# Side-chain replacements in a minibinder against a pyridoxamine 5'-phosphate oxidase domain protein

A surface that mixes nonpolar side chains with exposed backbone poses a double problem: a binder must cover the hydrocarbon while leaving partners available for the polar groups. The site examined here, on a pyridoxamine 5'-phosphate oxidase N-terminal domain-containing protein from Actinomycetes, is such a surface, with a loop carrying proline, leucine and valine next to several strands.

Target sequence: MPNKVHPAPRPVERRIADLRGTLSTGKHLWLATAADGIPHLVPLAYVWDGTELFCATKEASRSVRNVADSGIARVAVGSATDVVLIDATVTISTPADAPPAVASTFAQLPLNPARVPGVVLLRLRPQRILAWRELSEMPDRLIMAAGEWVSPT

Starting binder, a helical minibinder of 92 residues: MTKEEIEKEKEKILEEYRELLKNGYDKEKDNEIESRIAKVVASESKRKDSIMYNTAVLKLKFLEKIKEEDGLTEIGEKKLEEMKFMVLIQAQ

The two are predicted to dock like this:
Amino acid sequence: MPNKVHPAPRPVERRIADLRGTLSTGKHLWLATAADGIPHLVPLAYVWDGTELFCATKEASRSVRNVADSGIARVAVGSATDVVLIDATVTISTPADAPPAVASTFAQLPLNPARVPGVVLLRLRPQRILAWRELSEMPDRLIMAAGEWVSPT
Amino acid sequence: MTKEEIEKEKEKILEEYRELLKNGYDKEKDNEIESRIAKVVASESKRKDSIMYNTAVLKLKFLEKIKEEDGLTEIGEKKLEEMKFMVLIQAQ
């Protein structure tokens, strides 16, 4: 018999609220991209605005080449025991093309990309999110599908 | 910029950053200082794709020097940790 009892799953509205808190307080993410079946995985600083993840990185990076081709990425935030996995569409732009509100959000990054040559801006819009903290949450780990939060049951 | 002009600008930036961290942090002034750091780095760099990294490196060096000479305020420590991370992820 197992000697450990896992907590009951959090209600979906609490899981969404906790996820939004994790994104709001986190500073770094792992960005997974791929081309020709070859994966690439790097850490980036990010800003979460409530809707999208905002990153900046070198124009000449493998991540940018991969995303320019695919338009998608997977993101991990949190730990292996407090999991957040995000499948996102990715928009690539330059600092010169950023509207003021977008530029203001990117300015919150540890290094402001606005006046640094050779940098591109990535906006990652979540489409699918898997999140869980306990084994009991695994069956219902999907909390966003097709860009929409799962409705409470 | 000449080499002499670059080194004079670095010294001016360092002193302004020291005062900013000590005398009331202002994000707009930090952005202006960072932009000046990036400009100095760009004038020294042969490759566009190294400017982001070298900007983080120079800013980190300024923060470390201020820490050694004066110590850092709470906001200064936060900025130091941010730049350490930026250098780490871009060092590949």
């Amino acid at each position: 018999m197992p000697n450990k009892v896992h907590p009951a799953p959090r209600p979906v509205e609490r899981r969404i609220a906790d996820l939004r808190g994790t994104l709001s307080t986190g500073k770094h993410l792992w960005l997974a991209t791929a081309a020709d079946g070859i994966p690439h995985l790097v850490p980036l600083a990010y800003v979460w605005d409530g809707t999208e993840l905002f990153c900046a990185t070198k124009e000449a990076s493998r991540s940018v080449r991969n995303v320019a081709d695919s338009g998608i990425a997977r993101v991990a935030v949190g730990s292996a025991t407090d999991v957040v996995l995000i499948d996102a569409t990715v928009t690539i732009s330059t600092p010169a093309d950023a509207p003021p509100a977008v530029a203001s959000t990117f300015a919150q990054l540890p290094l402001n990309p606005a006046r640094v040559p050779g940098v591109v801006l990535l906006r990652l819009r979540p489409q699918r999110i898997l999140a869980w903290r306990e084994l009991s949450e695994m069956p219902d780990r999907l909390i966003m599908a097709a860009g929409e939060w799962v409705s409470p049951t | 910029m000449t080499k002499e002009e670059i080194e004079k600008e670095k010294e001016k930036i360092l002193e302004e950053y020291r005062e900013l961290l000590k005398n009331g942090y202002d994000k707009e002034k930090d952005n202006e200082i960072e932009s000046r750091i990036a400009k100095v780095v760009a004038s020294e760099s042969k490759r566009k794709d190294s400017i982001m990294y070298n900007t983080a490196v120079l800013k980190l060096k300024f923060l470390e020097k201020i820490k050694e000479e004066d110590g850092l305020t709470e906001i200064g420590e936060k900025k130091l940790e941010e730049m350490k991370f930026m250098v780490l992820i871009q060092a590949q």

All structures, and every gain, loss or lack of change described below, came from computation rather than measurement. Each variant was compared with the parent sequence, meaning the best binder obtained up to that point.

## Helices 2 and 3 along the target loop

M52L, in binder helix 3, left computed binding about the same. Methionine had rested against target T57, V116 and V119, and leucine kept these contacts while also reaching L111. The two similarly sized nonpolar side chains appeared interchangeable, and the parent sequence was kept.

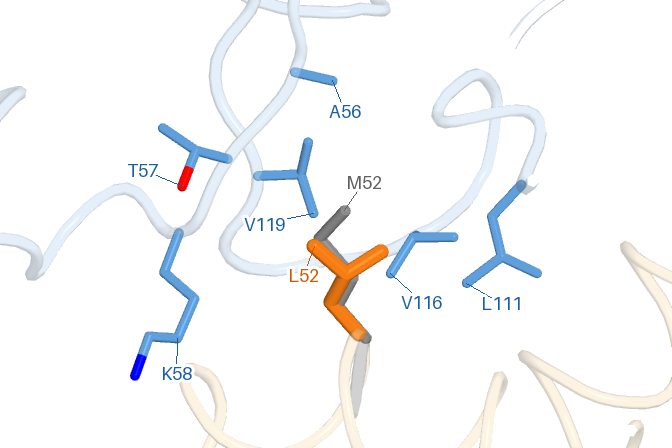
M52L near target T57, L111, V116 and V119, with the old side chain in gray, the new one in orange and target residues in blue. In every panel, a dashed line is a polar contact in that particular model; only those that persist from model to model count as bonds in the text.

With A38F in helix 2 and M86L in helix 4, the modelled interaction got weaker. Phenylalanine pressed against target V116, which alanine had only grazed, and leucine retained methionine's contacts with target P110 and L111. Binder T55 gained contact with L111, while binder K48 lost target G118. These changes did not explain the decline, and both replacements were dropped.

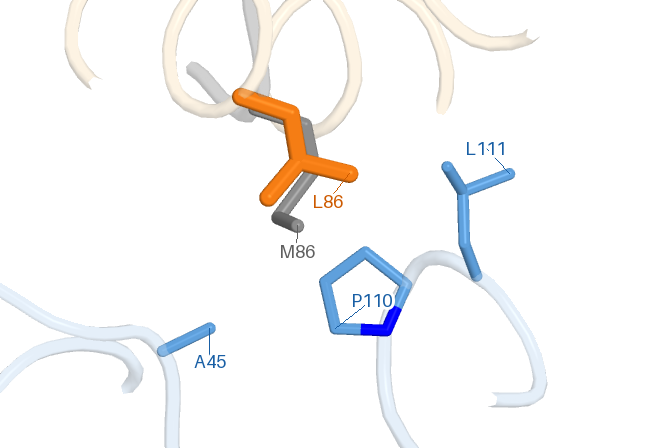
M86L beside target A45, P110 and L111.

M52S was computed to be unfavorable. Serine only brushed target L111, V116, P117 and V119, where methionine had been well seated. Although binder Q90 gained a backbone hydrogen bond to target K58, the small polar side chain probably left the nonpolar patch poorly covered.

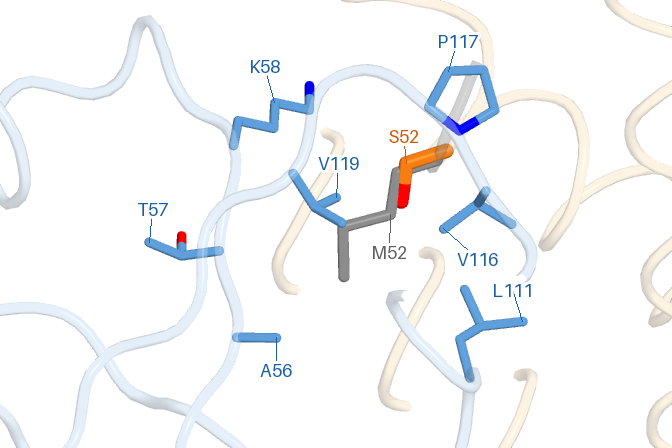
M52S among target T57, L111, V116, P117 and V119.

Computed binding went up with E34V and A38S, both in helix 2. Valine kept glutamate's contact with target L111 but gave up its hydrogen bond to the N112 backbone. Serine, unlike alanine, hydrogen-bonded to the target R115 backbone and lay against V116. Binder K27 also gained contact with target Q108 and a hydrogen bond to the L109 backbone, and binder N31 met target N112. The two contributions could not be separated, and the pair entered the parent sequence.

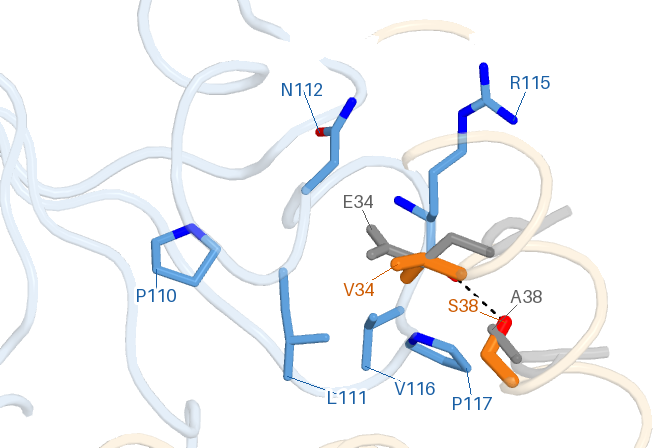
E34V and A38S near target L111, N112, R115 and V116.

V34E together with S35A made the modelled interaction stronger. The restored glutamate again bonded to the target N112 backbone while touching L111, and alanine lost serine's contact with target R115. Binder S38 lost its contacts with R115 and V116, and binder M52 no longer met target T57. The recovered hydrogen bond may have helped, as may alanine's preference for helices, but neither was isolated. This variant became the parent sequence.

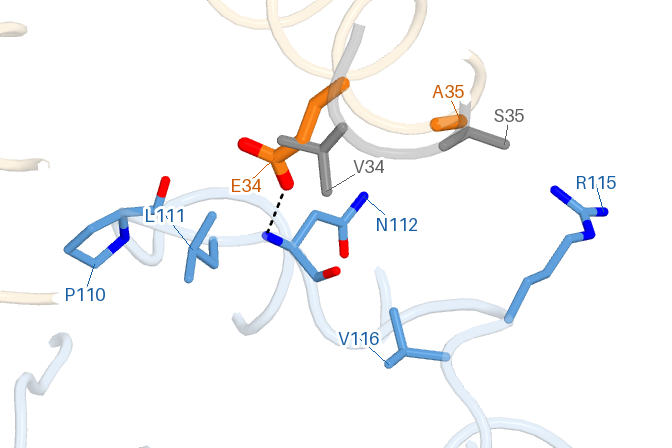
V34E and S35A near target L111, N112 and R115.

## Helix 4 and its neighbors

A56Y in helix 3, combined with M83Q in helix 4, was computed to be highly unfavorable, and no reliable bound arrangement emerged. In the parent sequence, A56 had just touched target L111, and M83 had covered target P110 and L111. Tyrosine may have been too bulky, or glutamine too polar.

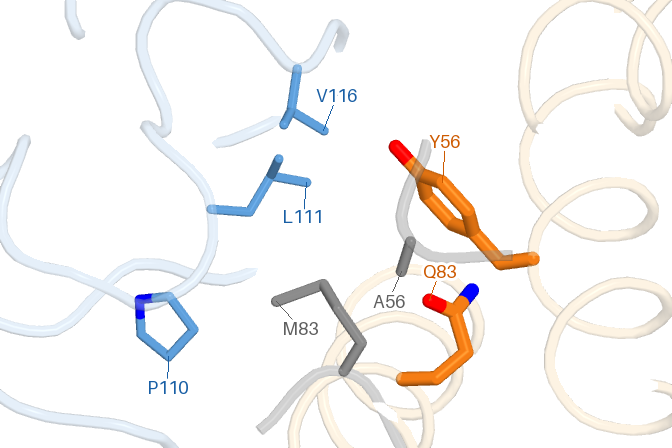
M83Q and A56Y with target P110, L111 and V116.

Computed binding fell sharply with M86I and Q92E. Isoleucine kept contact with target L111 but not P110. The terminal residue, previously without a steady partner, now lay against target H40, V42 and S61 and hydrogen-bonded to H40, S63 and the backbone of R62 and S63. Meanwhile, binder K27 and N31 lost their hold on target A107, Q108 and L109. The new contacts at the tail evidently did not compensate, and the variant was discarded.

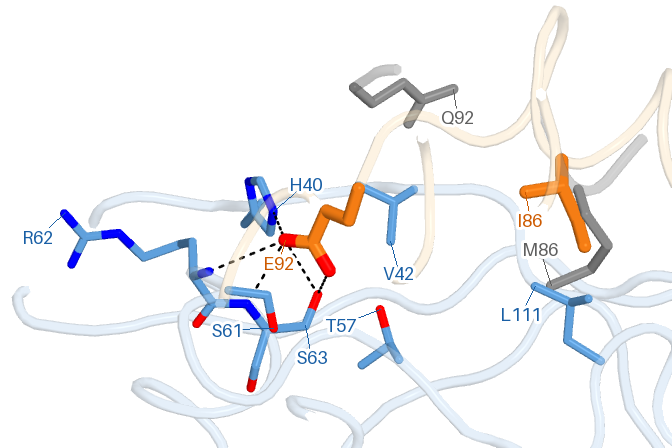
Q92E and M86I with target H40, V42, S61, R62, S63 and L111, the old binder being laid onto the new pose.

M86E alone strengthened the modelled interaction. Glutamate lay against target P110 and L111, as methionine had. Nearby, binder Q90 gained contact with L111 and Q92 with target V42, while binder F85 lost target L44 and A45 and binder I89 lost P43. Glutamate's methylene groups may have preserved the packing while its carboxylate stayed hydrated, although no new polar contact at this position explained the gain. E86 was carried forward in the parent sequence.

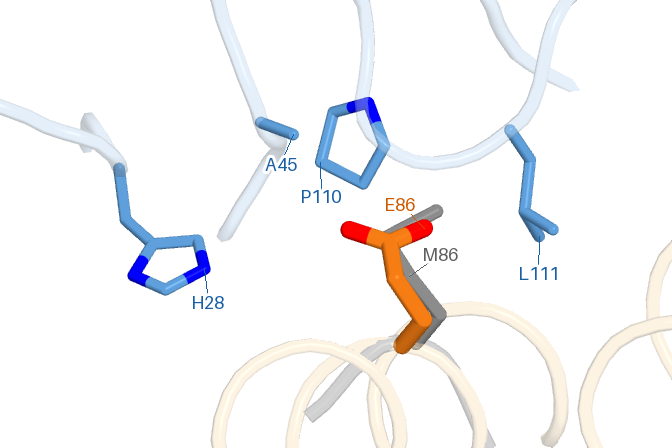
M86E with target H28, A45, P110 and L111.

The combination of S38A and K78E was computed to be neutral. Neither position had a steady target contact before or after, and binder Q92 lost its backbone hydrogen bond to target K58 at no apparent cost. The serine hydroxyl at position 38 thus seemed dispensable in this background, but the parent sequence stayed unchanged.

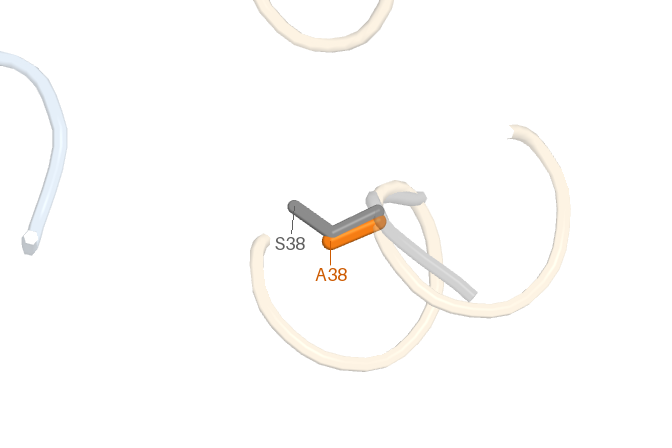
S38A, with no target residue close enough to be drawn.

K59I, in helix 3, lowered computed binding. Lysine had grazed target P110, and isoleucine merely grazed L111 instead. Binder Q90 lost contact with L111, while binder K48 gained target G118. The more hydrophobic side chain added little packing, and the contacts gave no clear cause for the loss.

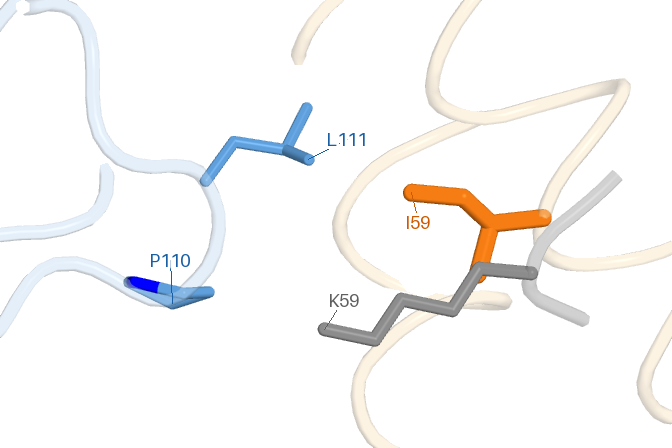
K59I near target P110 and L111.

With K27M in helix 2 and E86D, the modelled interaction became much weaker, and the binder could not be placed with confidence. Methionine could not supply lysine's hydrogen bond to the target L109 backbone, and aspartate offered less hydrocarbon than glutamate to target P110 and L111. Either could have been responsible.

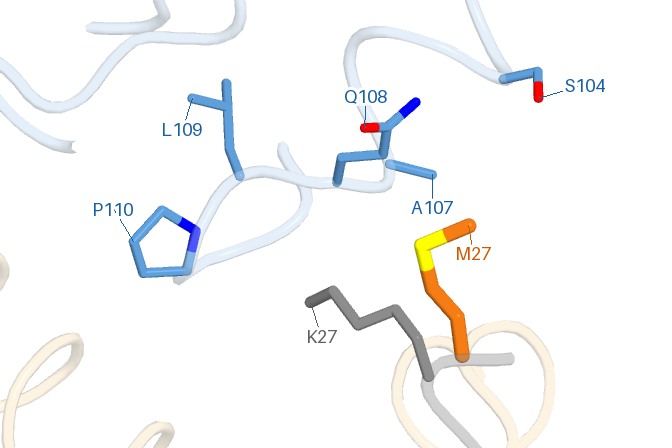
K27M near target A107, Q108, L109 and P110.

E82T and E86I, both in helix 4, were also computed to be strongly unfavorable and left the binding geometry uncertain. Both glutamates had touched target P110, and E86 had reached L111 too. Threonine and isoleucine branch close to the backbone, which may have suited the helix or this surface poorly. Isoleucine at position 86 had now featured in two large declines, though never alone.

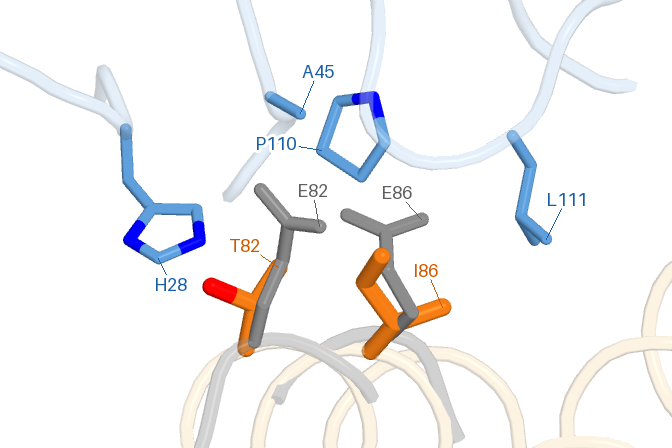
E86I and E82T with target H28, A45, P110 and L111, the variant being laid onto the earlier design's pose.

## Contacts around target L111 and V116

Computed binding went down with A56L. Leucine made firm contact with target L111, which alanine had scarcely reached, but binder M83, E86 and Q90 all lost that same residue. Binder A35 and S38 gained contacts with target R115, and binder M52 with target T57. The larger side chain probably crowded helix 4 away from L111, a reading consistent with the earlier tyrosine variant.

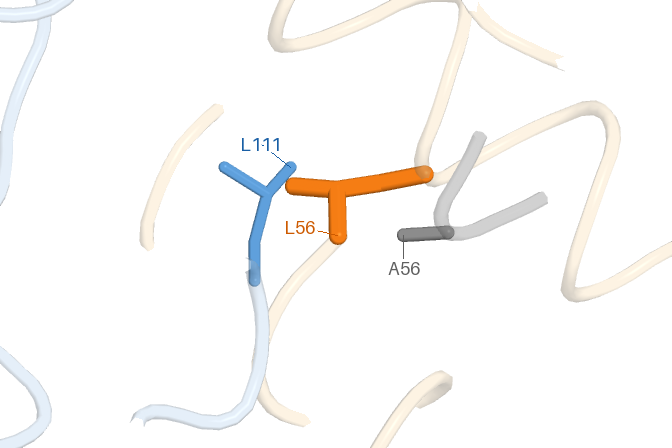
A56L beside target L111.

E34D weakened the modelled interaction greatly. Aspartate nevertheless kept both the contact with target L111 and the hydrogen bond to the N112 backbone. Binder Q90 lost L111, while binder A35 and S38 gained target R115 and binder I89 gained P43. Holding that bond with a shorter side chain may have shifted the binder, but the contacts did not account for so large an effect.

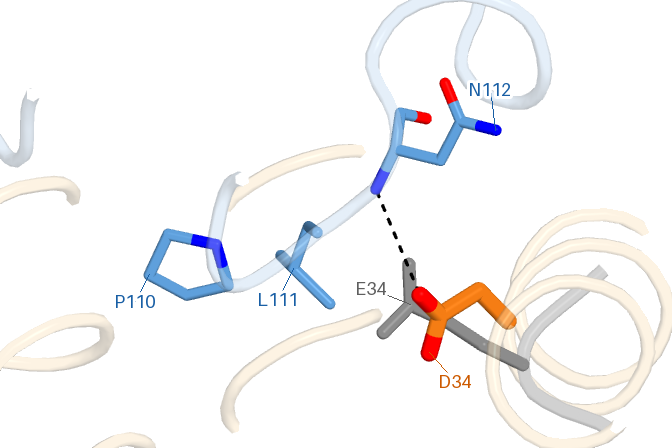
E34D with target P110, L111 and N112.

I51T, in helix 3, made little difference to computed binding. Threonine lay against target V116 and P117 just as isoleucine had, suggesting that a smaller branched side chain sufficed. Binder M52 gained target P113, and binder Q92 lost its backbone bond to target K58. The replacement was not adopted.

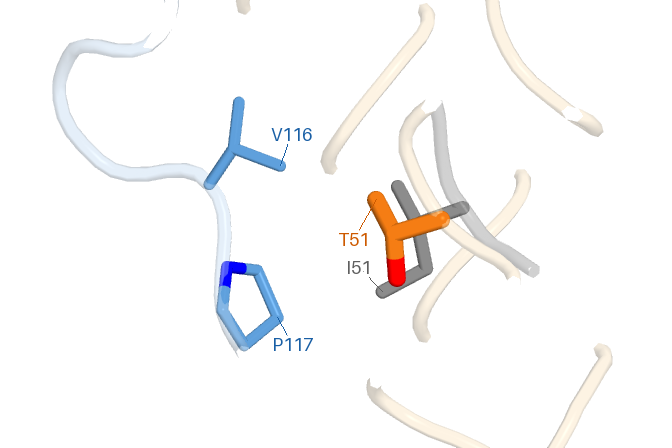
I51T against target V116 and P117.

The modelled interaction held steady with K12E and M52L. Position 12, in helix 1, had no lasting target contact with either charge. Leucine kept methionine's contacts with target L111 and V116 and added V119, while binder I89 gained target P43 and binder Q90 lost L111. Leucine was again tolerated, and the parent sequence was retained.

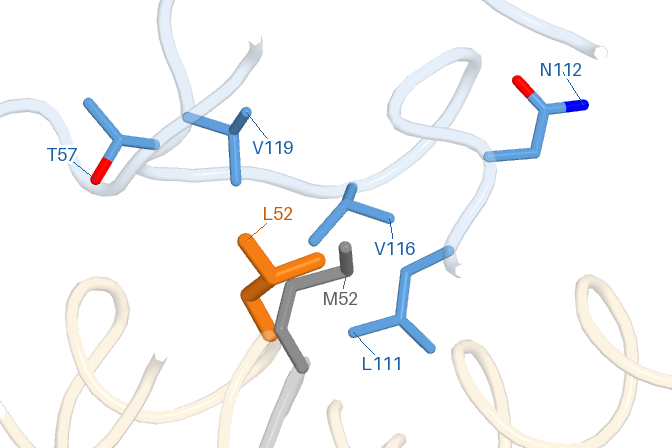
M52L with target T57, L111, V116 and V119.

F85L with E86R, in helix 4, sent computed binding steeply down and gave no dependable complex. Leucine removed the aromatic ring that had rested on target H28, and arginine reversed the charge and added bulk beside target P110 and L111. Their separate effects remained unknown.

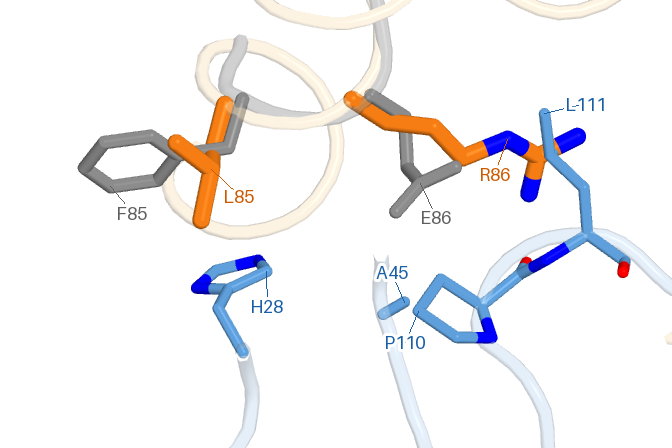
E86R and F85L with target H28, A45, P110 and L111, the variant being laid onto the earlier design's pose.

## The resulting interface

The best design differed from the start by S35A, A38S and M86E. Its computed binding was far stronger, and its interface was predicted with confidence.

Final sequence: MTKEEIEKEKEKILEEYRELLKNGYDKEKDNEIEARISKVVASESKRKDSIMYNTAVLKLKFLEKIKEEDGLTEIGEKKLEEMKFEVLIQAQ

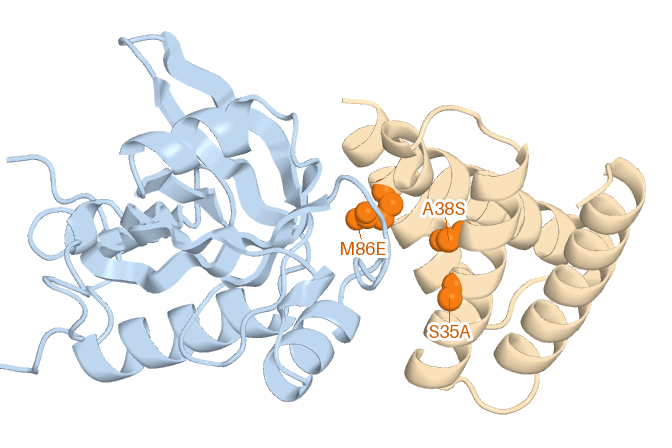
The whole final complex, with the target in pale blue, the binder in pale orange and side chains that differ from the start as orange spheres.

The predictions favored a binder that surrounded the target loop at P110 and L111. On helix 2, binder K27, N31 and E34 hydrogen-bonded to the backbone of target L109, A107 and N112, respectively, and glutamate was much preferred to aspartate at position 34. Helix 3 covered target L111, V116 and P117, with methionine or leucine suited to position 52 and isoleucine or threonine to position 51. On helix 4, E82, M83 and E86 lay over the loop, with glutamate preferred to methionine at position 86. Binder F85, I89, Q90 and Q92 extended the interface onto the target's strands.

The predictions disfavored serine at binder position 52, added bulk at 56 and isoleucine at 59. Leucine, isoleucine, aspartate and arginine at 86 all accompanied lower computed binding, but only in paired replacements, and the same caveat applied to the changes at 27, 82, 83 and 85. Overall, the models favored backbone hydrogen bonds along the loop and side chains sized to share target L111 without crowding one another.